The surface that the binder covered was mostly helical, a patch where leucines lay among charged and polar side chains. It belonged to a DUF4907 domain-containing protein from Flavobacterium sp. 9R, of which the sequence here may be a single domain. The binder was a nanobody of 123 residues. All structures and outcomes below were computed, and none was measured.

Target sequence: MIINVLTKNCWQNGQQFLKIKYKNGLPALVFAFFLYACSPKKEYQLETIKVNNGWGYTITLGDKTIIKQTIIPVISKEKSFETEKDALKLGTLVVDKLNHDLSPTITKKDIILLAIKI

Starting nanobody: QVQLQESGGGLVQAGGSLRVSCAASGRTSDILAMAWFRQAPGKEREFLAAMLLILTAKYGDSVRGRFTISRDYAKNSVDLQLDGLRPEDTAVYYCAASDRPSGLVNLESYEYWGQGTQVTVSS

Co-folded model of the target and the binder:
């Protein structure tokens, strides 16, 4: 779990600081500063989901789901992804676009490039 | 059922450049990431660069600024431009591919490997 790894690294650094006798006065301020400065790095999390007639995906940022895609975008009919792999491919492209501050909008060219079954 | 074939290795003088290429064949529609690793004699395989789909590239610390990865997703190929080569860059350079979108720097994330191409940098 990526969030667990990032939180674990921050938490382990804070625990190391506590071992230096985080008692009264200045050590307490330094510990509070580390907790504040050690905010977990927010990353987009992609998960595939099984739906009634196929597959979809969710993308979360922190605790919030920001995209839930249960049908293939840009095609004329409402159809879920035939395979988990197709959902994963398109969801990965959406995350890739988000990480580059691009619109997560999917085009027909994207569907063709990734060979999504329609 | 993916096959990877590297090319472009050879002998080059220090300060020189090479371009290594990798072509994938077989069931390539499942590949999300392609990467380059290298292995010098007596050392562990070292991550050099990876590309996820068409936008995201990651680089190892030892090669950042000198090596450039590029991928032609439609042609299922990935290249690594090696600039500013040094004798310590001498190694077998391996192409790798993964059907997963994460773990790009980790050797264990890659299911498919080429046989490697030798790069030798003379002093």
């Amino acid at each position: 779990m990526i969030i667990n790894v990032l939180t674990k690294n921050c938490w382990q650094n804070g625990q190391q600081f506590l071992k230096i006798k985080y008692k009264n006065g200045l050590p307490a301020l330094v510990f509070a500063f580390f907790l504040y400065a050690c905010s977990p790095k927010k990353e987009y999390q992609l998960e595939t989901i099984k739906v009634n007639n196929g597959w979809g995906y969710t993308i979360t940022l922190g605790d919030k789901t920001i995209i839930k895609q249960t049908i293939i975008p840009v095609i004329s009919k409402e159809k879920s992804f035939e395979t988990e792999k197709d959902a994963l491919k398109l969801g990965t492209l959406v995350v890739d676009k988000l990480n580059h501050d691009l619109s997560p909008t999917i085009t027909k060219k994207d569907i063709i490039l990734l060979a999504i079954k329609i | 059922q993916v096959q990877l074939q590297e090319s472009g290795g050879g002998l080059v003088q220090a300060g020189g450049s090479l371009r290594v290429s990798c072509a994938a064949s077989g069931r390539t529609s499942d590949i999300l990431a392609m990467a380059w690793f290298r292995q010098a004699p007596g050392k562990e395989r070292e991550f050099l660069a990876a590309m996820l789909l068409i936008l995201t590239a990651k680089y190892g610390d030892s090669v950042r600024g000198r090596f450039t990865i590029s991928r032609d997703y439609a042609k299922n190929s990935v290249d690594l431009q090696l600039d500013g080569l040094r004798p310590e860059d001498t190694a077998v350079y391996y192409c790798a591919a993964s059907d997963r979108p994460s773990g790009l720097v980790n050797l264990e994330s890659y299911e498919y490997w080429g046989q490697g191409t030798q790069v030798t940098v003379s002093s």

Numbering runs sequentially along each chain and follows no antibody scheme. At the start, the nanobody's CDR1 loop lay against target K85, L88 and K89, and CDR3 met target K85, L88 and T92. CDR2 covered the target from T92 to H100 and reached L113, which the binder's framework residue Y73 also touched. A script chose the replacements, always in the binder, and each trial was built on and compared with the incumbent, the best design up to that point.

Trial 1 made the replacement L53F in CDR2, where the leucine had packed against target T92 and L93. The variant ranked worse. It had no reliable pose, so its contacts could not be read, but a rigid aromatic ring may have fitted poorly where the leucine had sat.

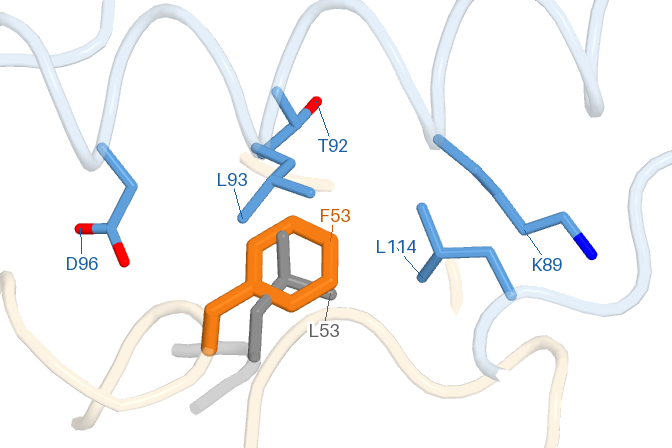
L53F is shown near target T92 and L93, with the old side chain gray, the new one orange and target residues blue. These views use one predicted model apiece and draw its polar contacts as dashes; the text follows the consensus of the predictions, so the two can differ.

Trial 2 tested L32P in CDR1, at a leucine resting on target L88 and K89. This design ranked far lower and could not be placed with confidence. Proline restricts the backbone and reaches less far than leucine, so it may have both distorted the loop and removed nonpolar contact.

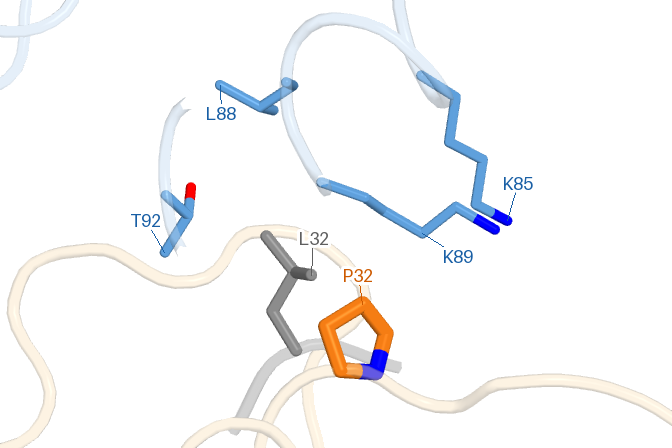
L32P is shown with target K85, L88, K89 and T92.

In trial 3, T56Y replaced a CDR2 threonine that hydrogen-bonded to target D96. The result ranked worse. The tyrosine packed on target L6 and H100 and made a backbone hydrogen bond to D96, while binder P101 lost its contact with target T92. The new packing apparently did not make up for a small hydroxyl group suited to the aspartate.

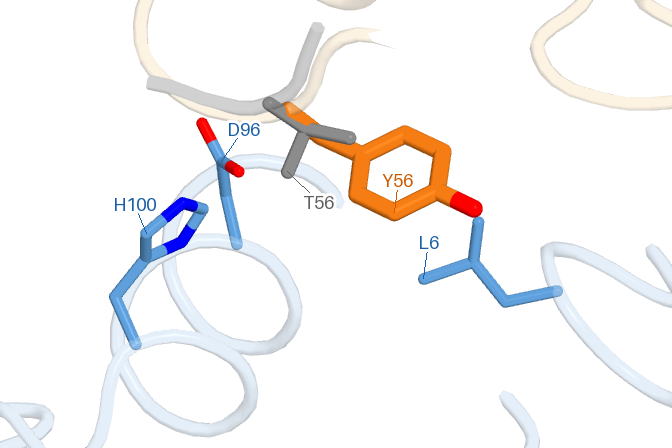
T56Y is shown with target L6, D96 and H100.

Trial 4 combined L52V/L53Y in CDR2. Both leucines had touched target T92, and the second also touched L93. The pair ranked far worse, with no dependable pose. Another aromatic ring at position 53 was a plausible cause, although the shorter valine may have contributed.

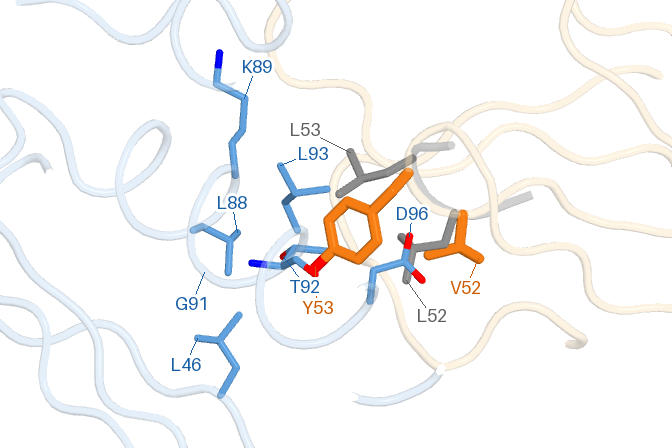
L52V/L53Y is overlaid on the earlier design's pose, near target T92, L93 and D96.

Trial 5 brought D30Y/R100F. The CDR1 aspartate had lain against target K85, whereas the CDR3 arginine had no consistent contact. The design ranked far below the incumbent, and its placement was uncertain. Removing a negative charge beside the target's lysines might have mattered, but the two replacements could not be separated.

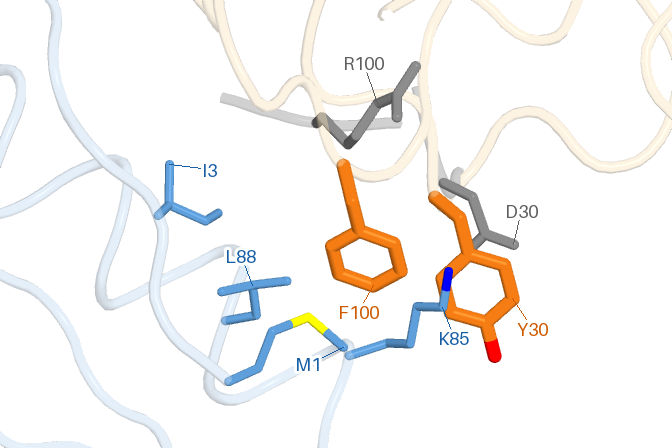
D30Y/R100F is shown with target M1, I3, K85 and L88.

Trial 6 made L52V/L55T in CDR2. Binder L52 had packed on target T92. Binder L55 had packed on target D96, K97 and H100, with backbone hydrogen bonds to D96 and H100. This combination ranked lower. The valine only grazed target T92 and D96. The threonine kept the backbone bonds and added a hydrogen bond to D96, but packed only on H100. Shortening both side chains probably gave up more than the extra bond returned.

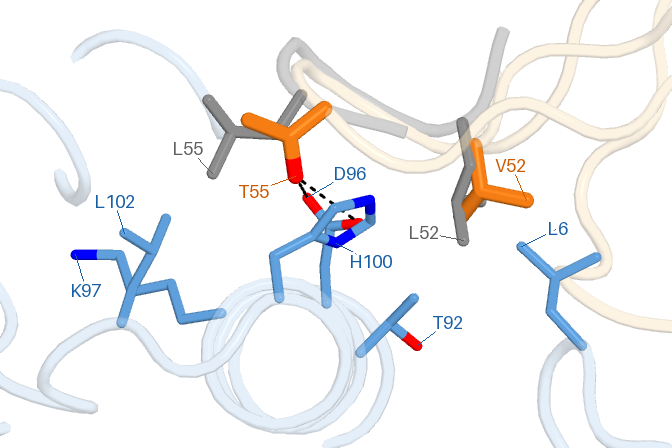
L52V/L55T is shown with target T92, D96, K97 and H100.

Trial 7 introduced S29L/L32Y in CDR1, where the serine had formed a backbone hydrogen bond to target K89 and the leucine had packed on L88 and K89. It ranked far worse, and no trustworthy pose emerged. Either larger side chain could have crowded the loop against the helix.

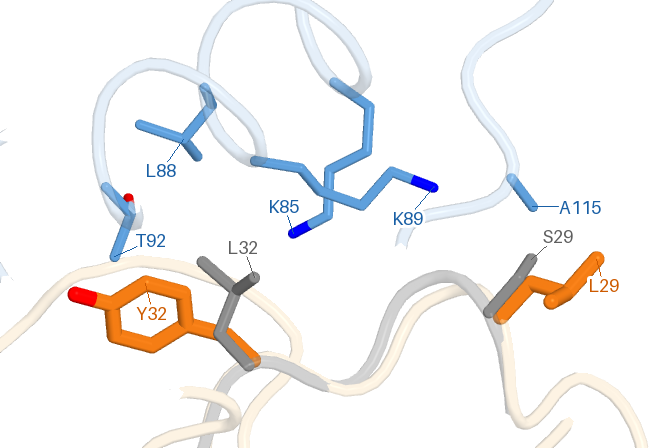
S29L/L32Y is overlaid on the earlier design's pose, near target K85, L88, K89 and T92.

In trial 8, T56A changed the CDR2 threonine that hydrogen-bonded to target D96. The alanine variant ranked lower and lacked a convincing pose. Alanine has no hydroxyl, and tyrosine holds its own much farther from the backbone, so both results at this position suggested a need for a short hydrogen-bonding side chain.

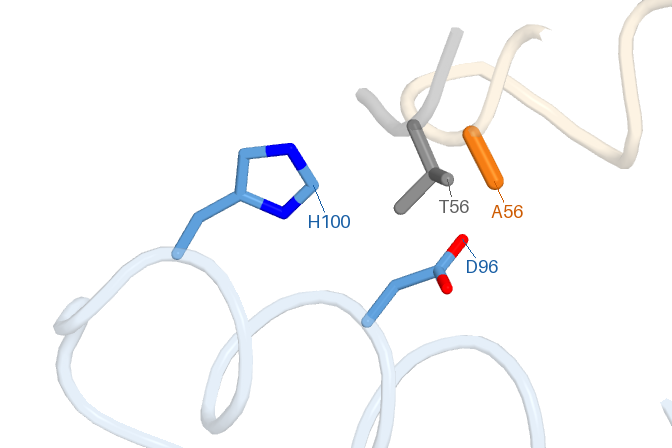
T56A is shown with target D96 and H100.

Trial 9 paired I54M/D99E. The CDR2 isoleucine had packed on target L113, and the CDR3 aspartate had met target K85 through a salt bridge and a backbone hydrogen bond. The variant ranked better and became the incumbent. Methionine packed on both L93 and L113 of the target and formed a backbone hydrogen bond to D96. Glutamate kept the salt bridge, and binder T56 gained a hydrogen bond to target N99. The flexible methionine may have spanned the two leucines more easily, though neither replacement was tested alone.

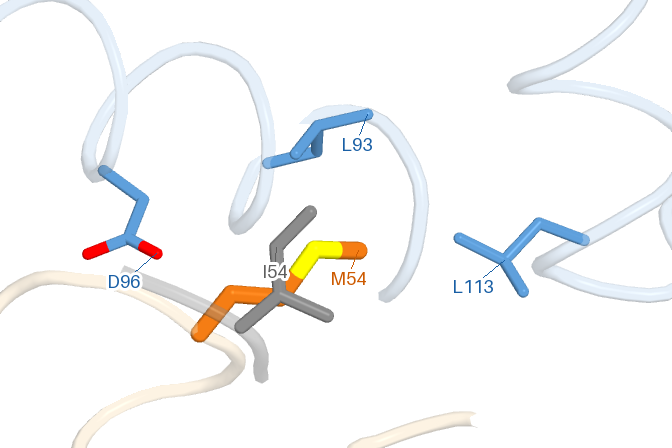
I54M, one of the two replacements, is shown with target L93, D96 and L113.

Trial 10 tried S29V/D30S in CDR1. The serine had a backbone hydrogen bond to target K89, and in this incumbent the aspartate packed on target K85 and formed salt bridges with both lysines. The design ranked far lower, with no settled pose. Lost charge pairing would also fit trial 5, but a branched valine at position 29 could equally have disturbed the loop.

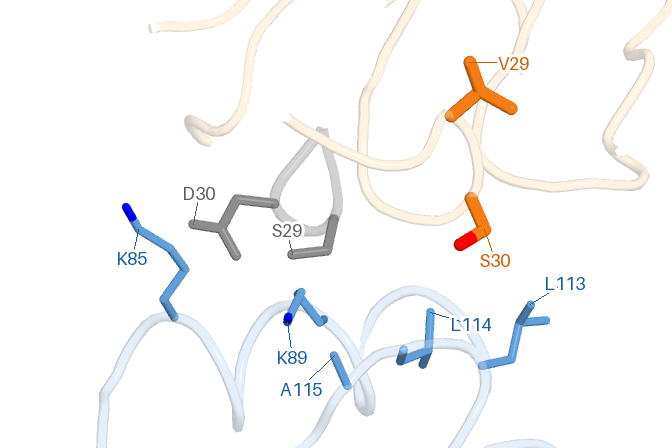
S29V/D30S is overlaid on the earlier design's pose, near target K85 and K89.

Trial 11 made L53N, at the CDR2 leucine lying on target T92 and L93. The outcome was a far worse ranking and no reliable pose. Asparagine is close to leucine in size but polar, which suggested that this spot needed nonpolar character as well as a suitable shape.

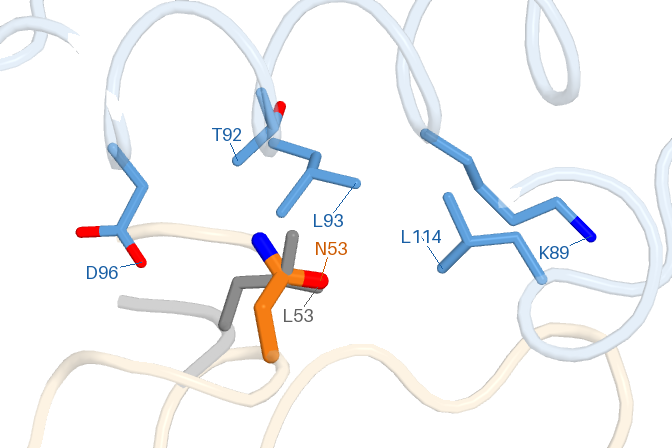
L53N is shown with target K89, T92, L93 and D96.

Trial 12 placed E99W/P101M in CDR3. The glutamate had a salt bridge with target K85, while the proline in this incumbent only brushed target I2. The variant ranked far worse and could not be positioned confidently. It had given up both a charge pair and a backbone constraint, and either loss might have been responsible.

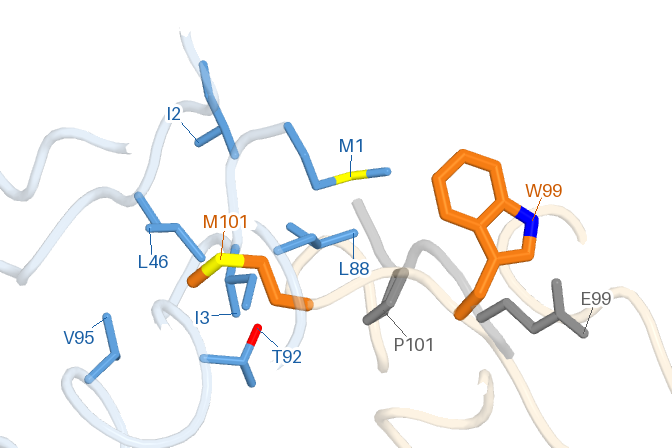
E99W/P101M is overlaid on the earlier design's pose, near target I2, L88, T92 and V95.

In trial 13, R100Y replaced a CDR3 arginine that now formed a salt bridge with target E84 and packed on L88. The design ranked about level with the incumbent and was not kept. Tyrosine packed on target M1, K85 and L88, and binder L52 picked up target V5. The added packing may simply have offset the lost salt bridge.

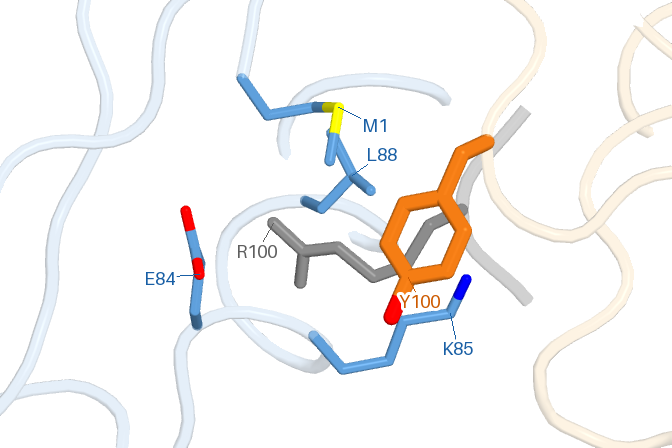
R100Y is shown with target M1, E84, K85 and L88.

Trial 14 tested L55F in CDR2, where the leucine packed on target D96 and H100 and made backbone hydrogen bonds to both. It ranked higher, and the phenylalanine was carried forward. The backbone bond to H100 disappeared, but the residue now packed on target D96, K97, H100 and L102. The broad ring probably covered this end of the helix more fully than leucine or threonine could.

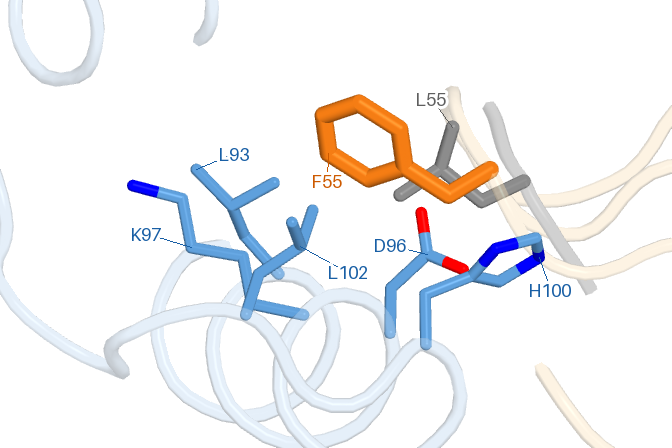
L55F is shown with target D96, K97, H100 and L102.

Trial 15 combined F55R/E99D. The CDR2 phenylalanine had packed on target D96, K97, H100 and L102, with a backbone bond to D96, and the CDR3 glutamate had a backbone bond to target K85. The pair ranked worse. Arginine formed a salt bridge with target D96 and a backbone bond to H100, and kept the packing except on K97. Aspartate formed a salt bridge with target K85, while binder M54 lost its backbone bond to D96. Charge pairing may have been a poor exchange for the ring, although the shorter acid could share the blame.

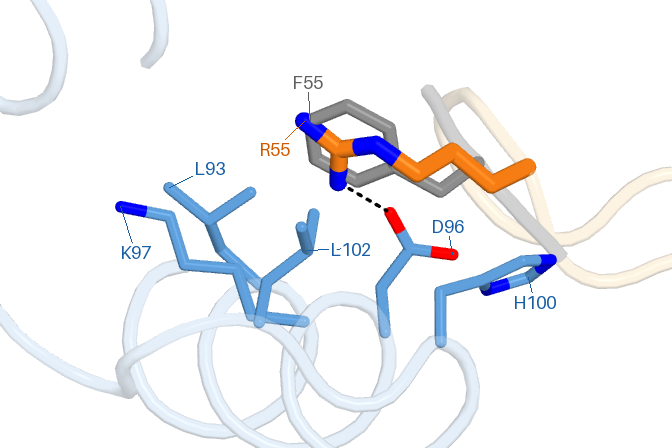
F55R, one of the two replacements, is shown with target D96, K97, H100 and L102.

Trial 16 made R100Q/S102Y/G103N in CDR3. In this incumbent neither the arginine nor the glycine had a lasting contact, and the serine only skimmed target I3 and N4. The design ranked better, and all three replacements entered the incumbent. Tyrosine hydrogen-bonded to the backbone of target L46 and packed on L88. Glutamine lightly touched target K85 and L88, and asparagine found no regular partner. The tyrosine's combination of ring and hydroxyl offered the likeliest explanation, but no variant isolated it.

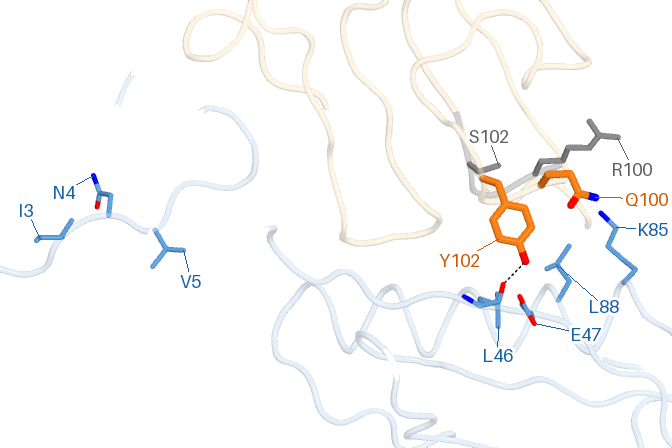
R100Q and S102Y are shown with target L46, E47, K85 and L88.

Trial 17 introduced L53T, at the CDR2 leucine packed on target T92 and L93. This variant ranked far lower. Threonine kept the contact with T92 and hydrogen-bonded to target D96, but no longer reached L93, and the pose shifted. Binder T56 lost its bond and packing with target N99, and binder P101 lost target T92. Together with the other replacements here, this suggested that leucine's shape and nonpolar surface helped seat the whole binder.

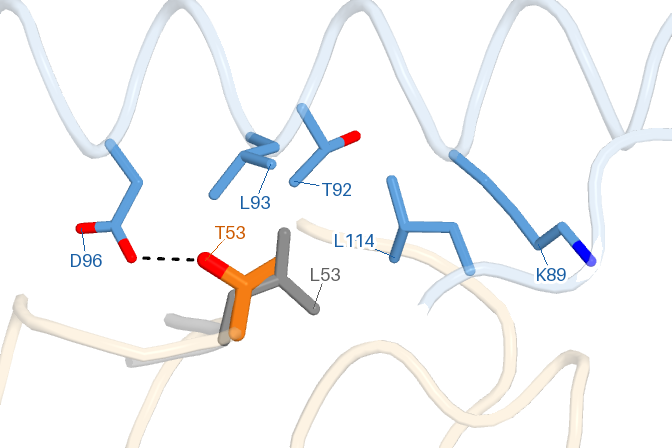
L53T is shown with target K89, T92, L93 and D96.

The best design overall was the one from trial 16, carrying I54M/L55F/D99E/R100Q/S102Y/G103N. It ranked far higher than the start, though its predicted interface was only moderately confident, and whether it really binds is unknown.

Final nanobody: QVQLQESGGGLVQAGGSLRVSCAASGRTSDILAMAWFRQAPGKEREFLAAMLLMFTAKYGDSVRGRFTISRDYAKNSVDLQLDGLRPEDTAVYYCAASEQPYNLVNLESYEYWGQGTQVTVSS

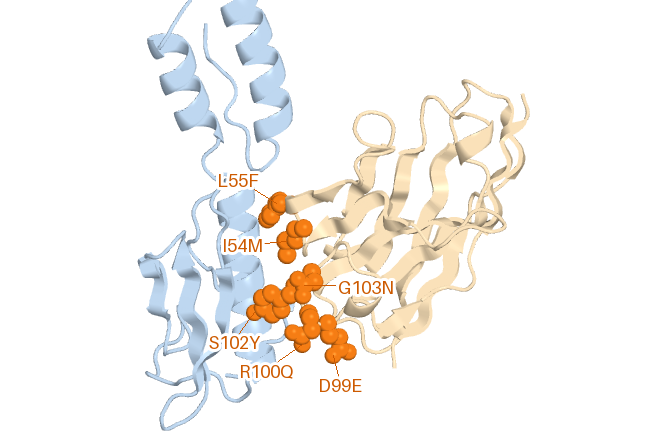
The whole final complex is shown with the target pale blue, the binder pale orange and the side chains that differ from the start as orange spheres.

For this target, the predictions favored a largely nonpolar CDR2 laid along the helix. That meant binder L52 and L53 on target T92, with L53 also reaching L93, a flexible M54 between target L93 and L113, and an aromatic F55 over target H100 and L102. Target D96 was the polar center, hydrogen-bonded to the backbone of binder positions 54 to 56, and the small hydroxyl-bearing T56 suited target D96 and N99. At the other end, the favored designs kept acids at binder positions 30 and 99 facing target K89 and K85, and L32 and P101 on target L88 and T92. Binder Y102 extended the interface to target L46, while position 100 tolerated varied side chains. The evidence for the acids, L52, M54, P101 and Y102 came only from combined replacements.

The predictions disfavored aromatic or polar residues at binder position 53, proline at 32, and alanine or tyrosine at 56. With less certainty about the cause, they also disfavored bulkier residues at 29, removing either acid, and giving up packing at 55 for an extra hydrogen bond or salt bridge.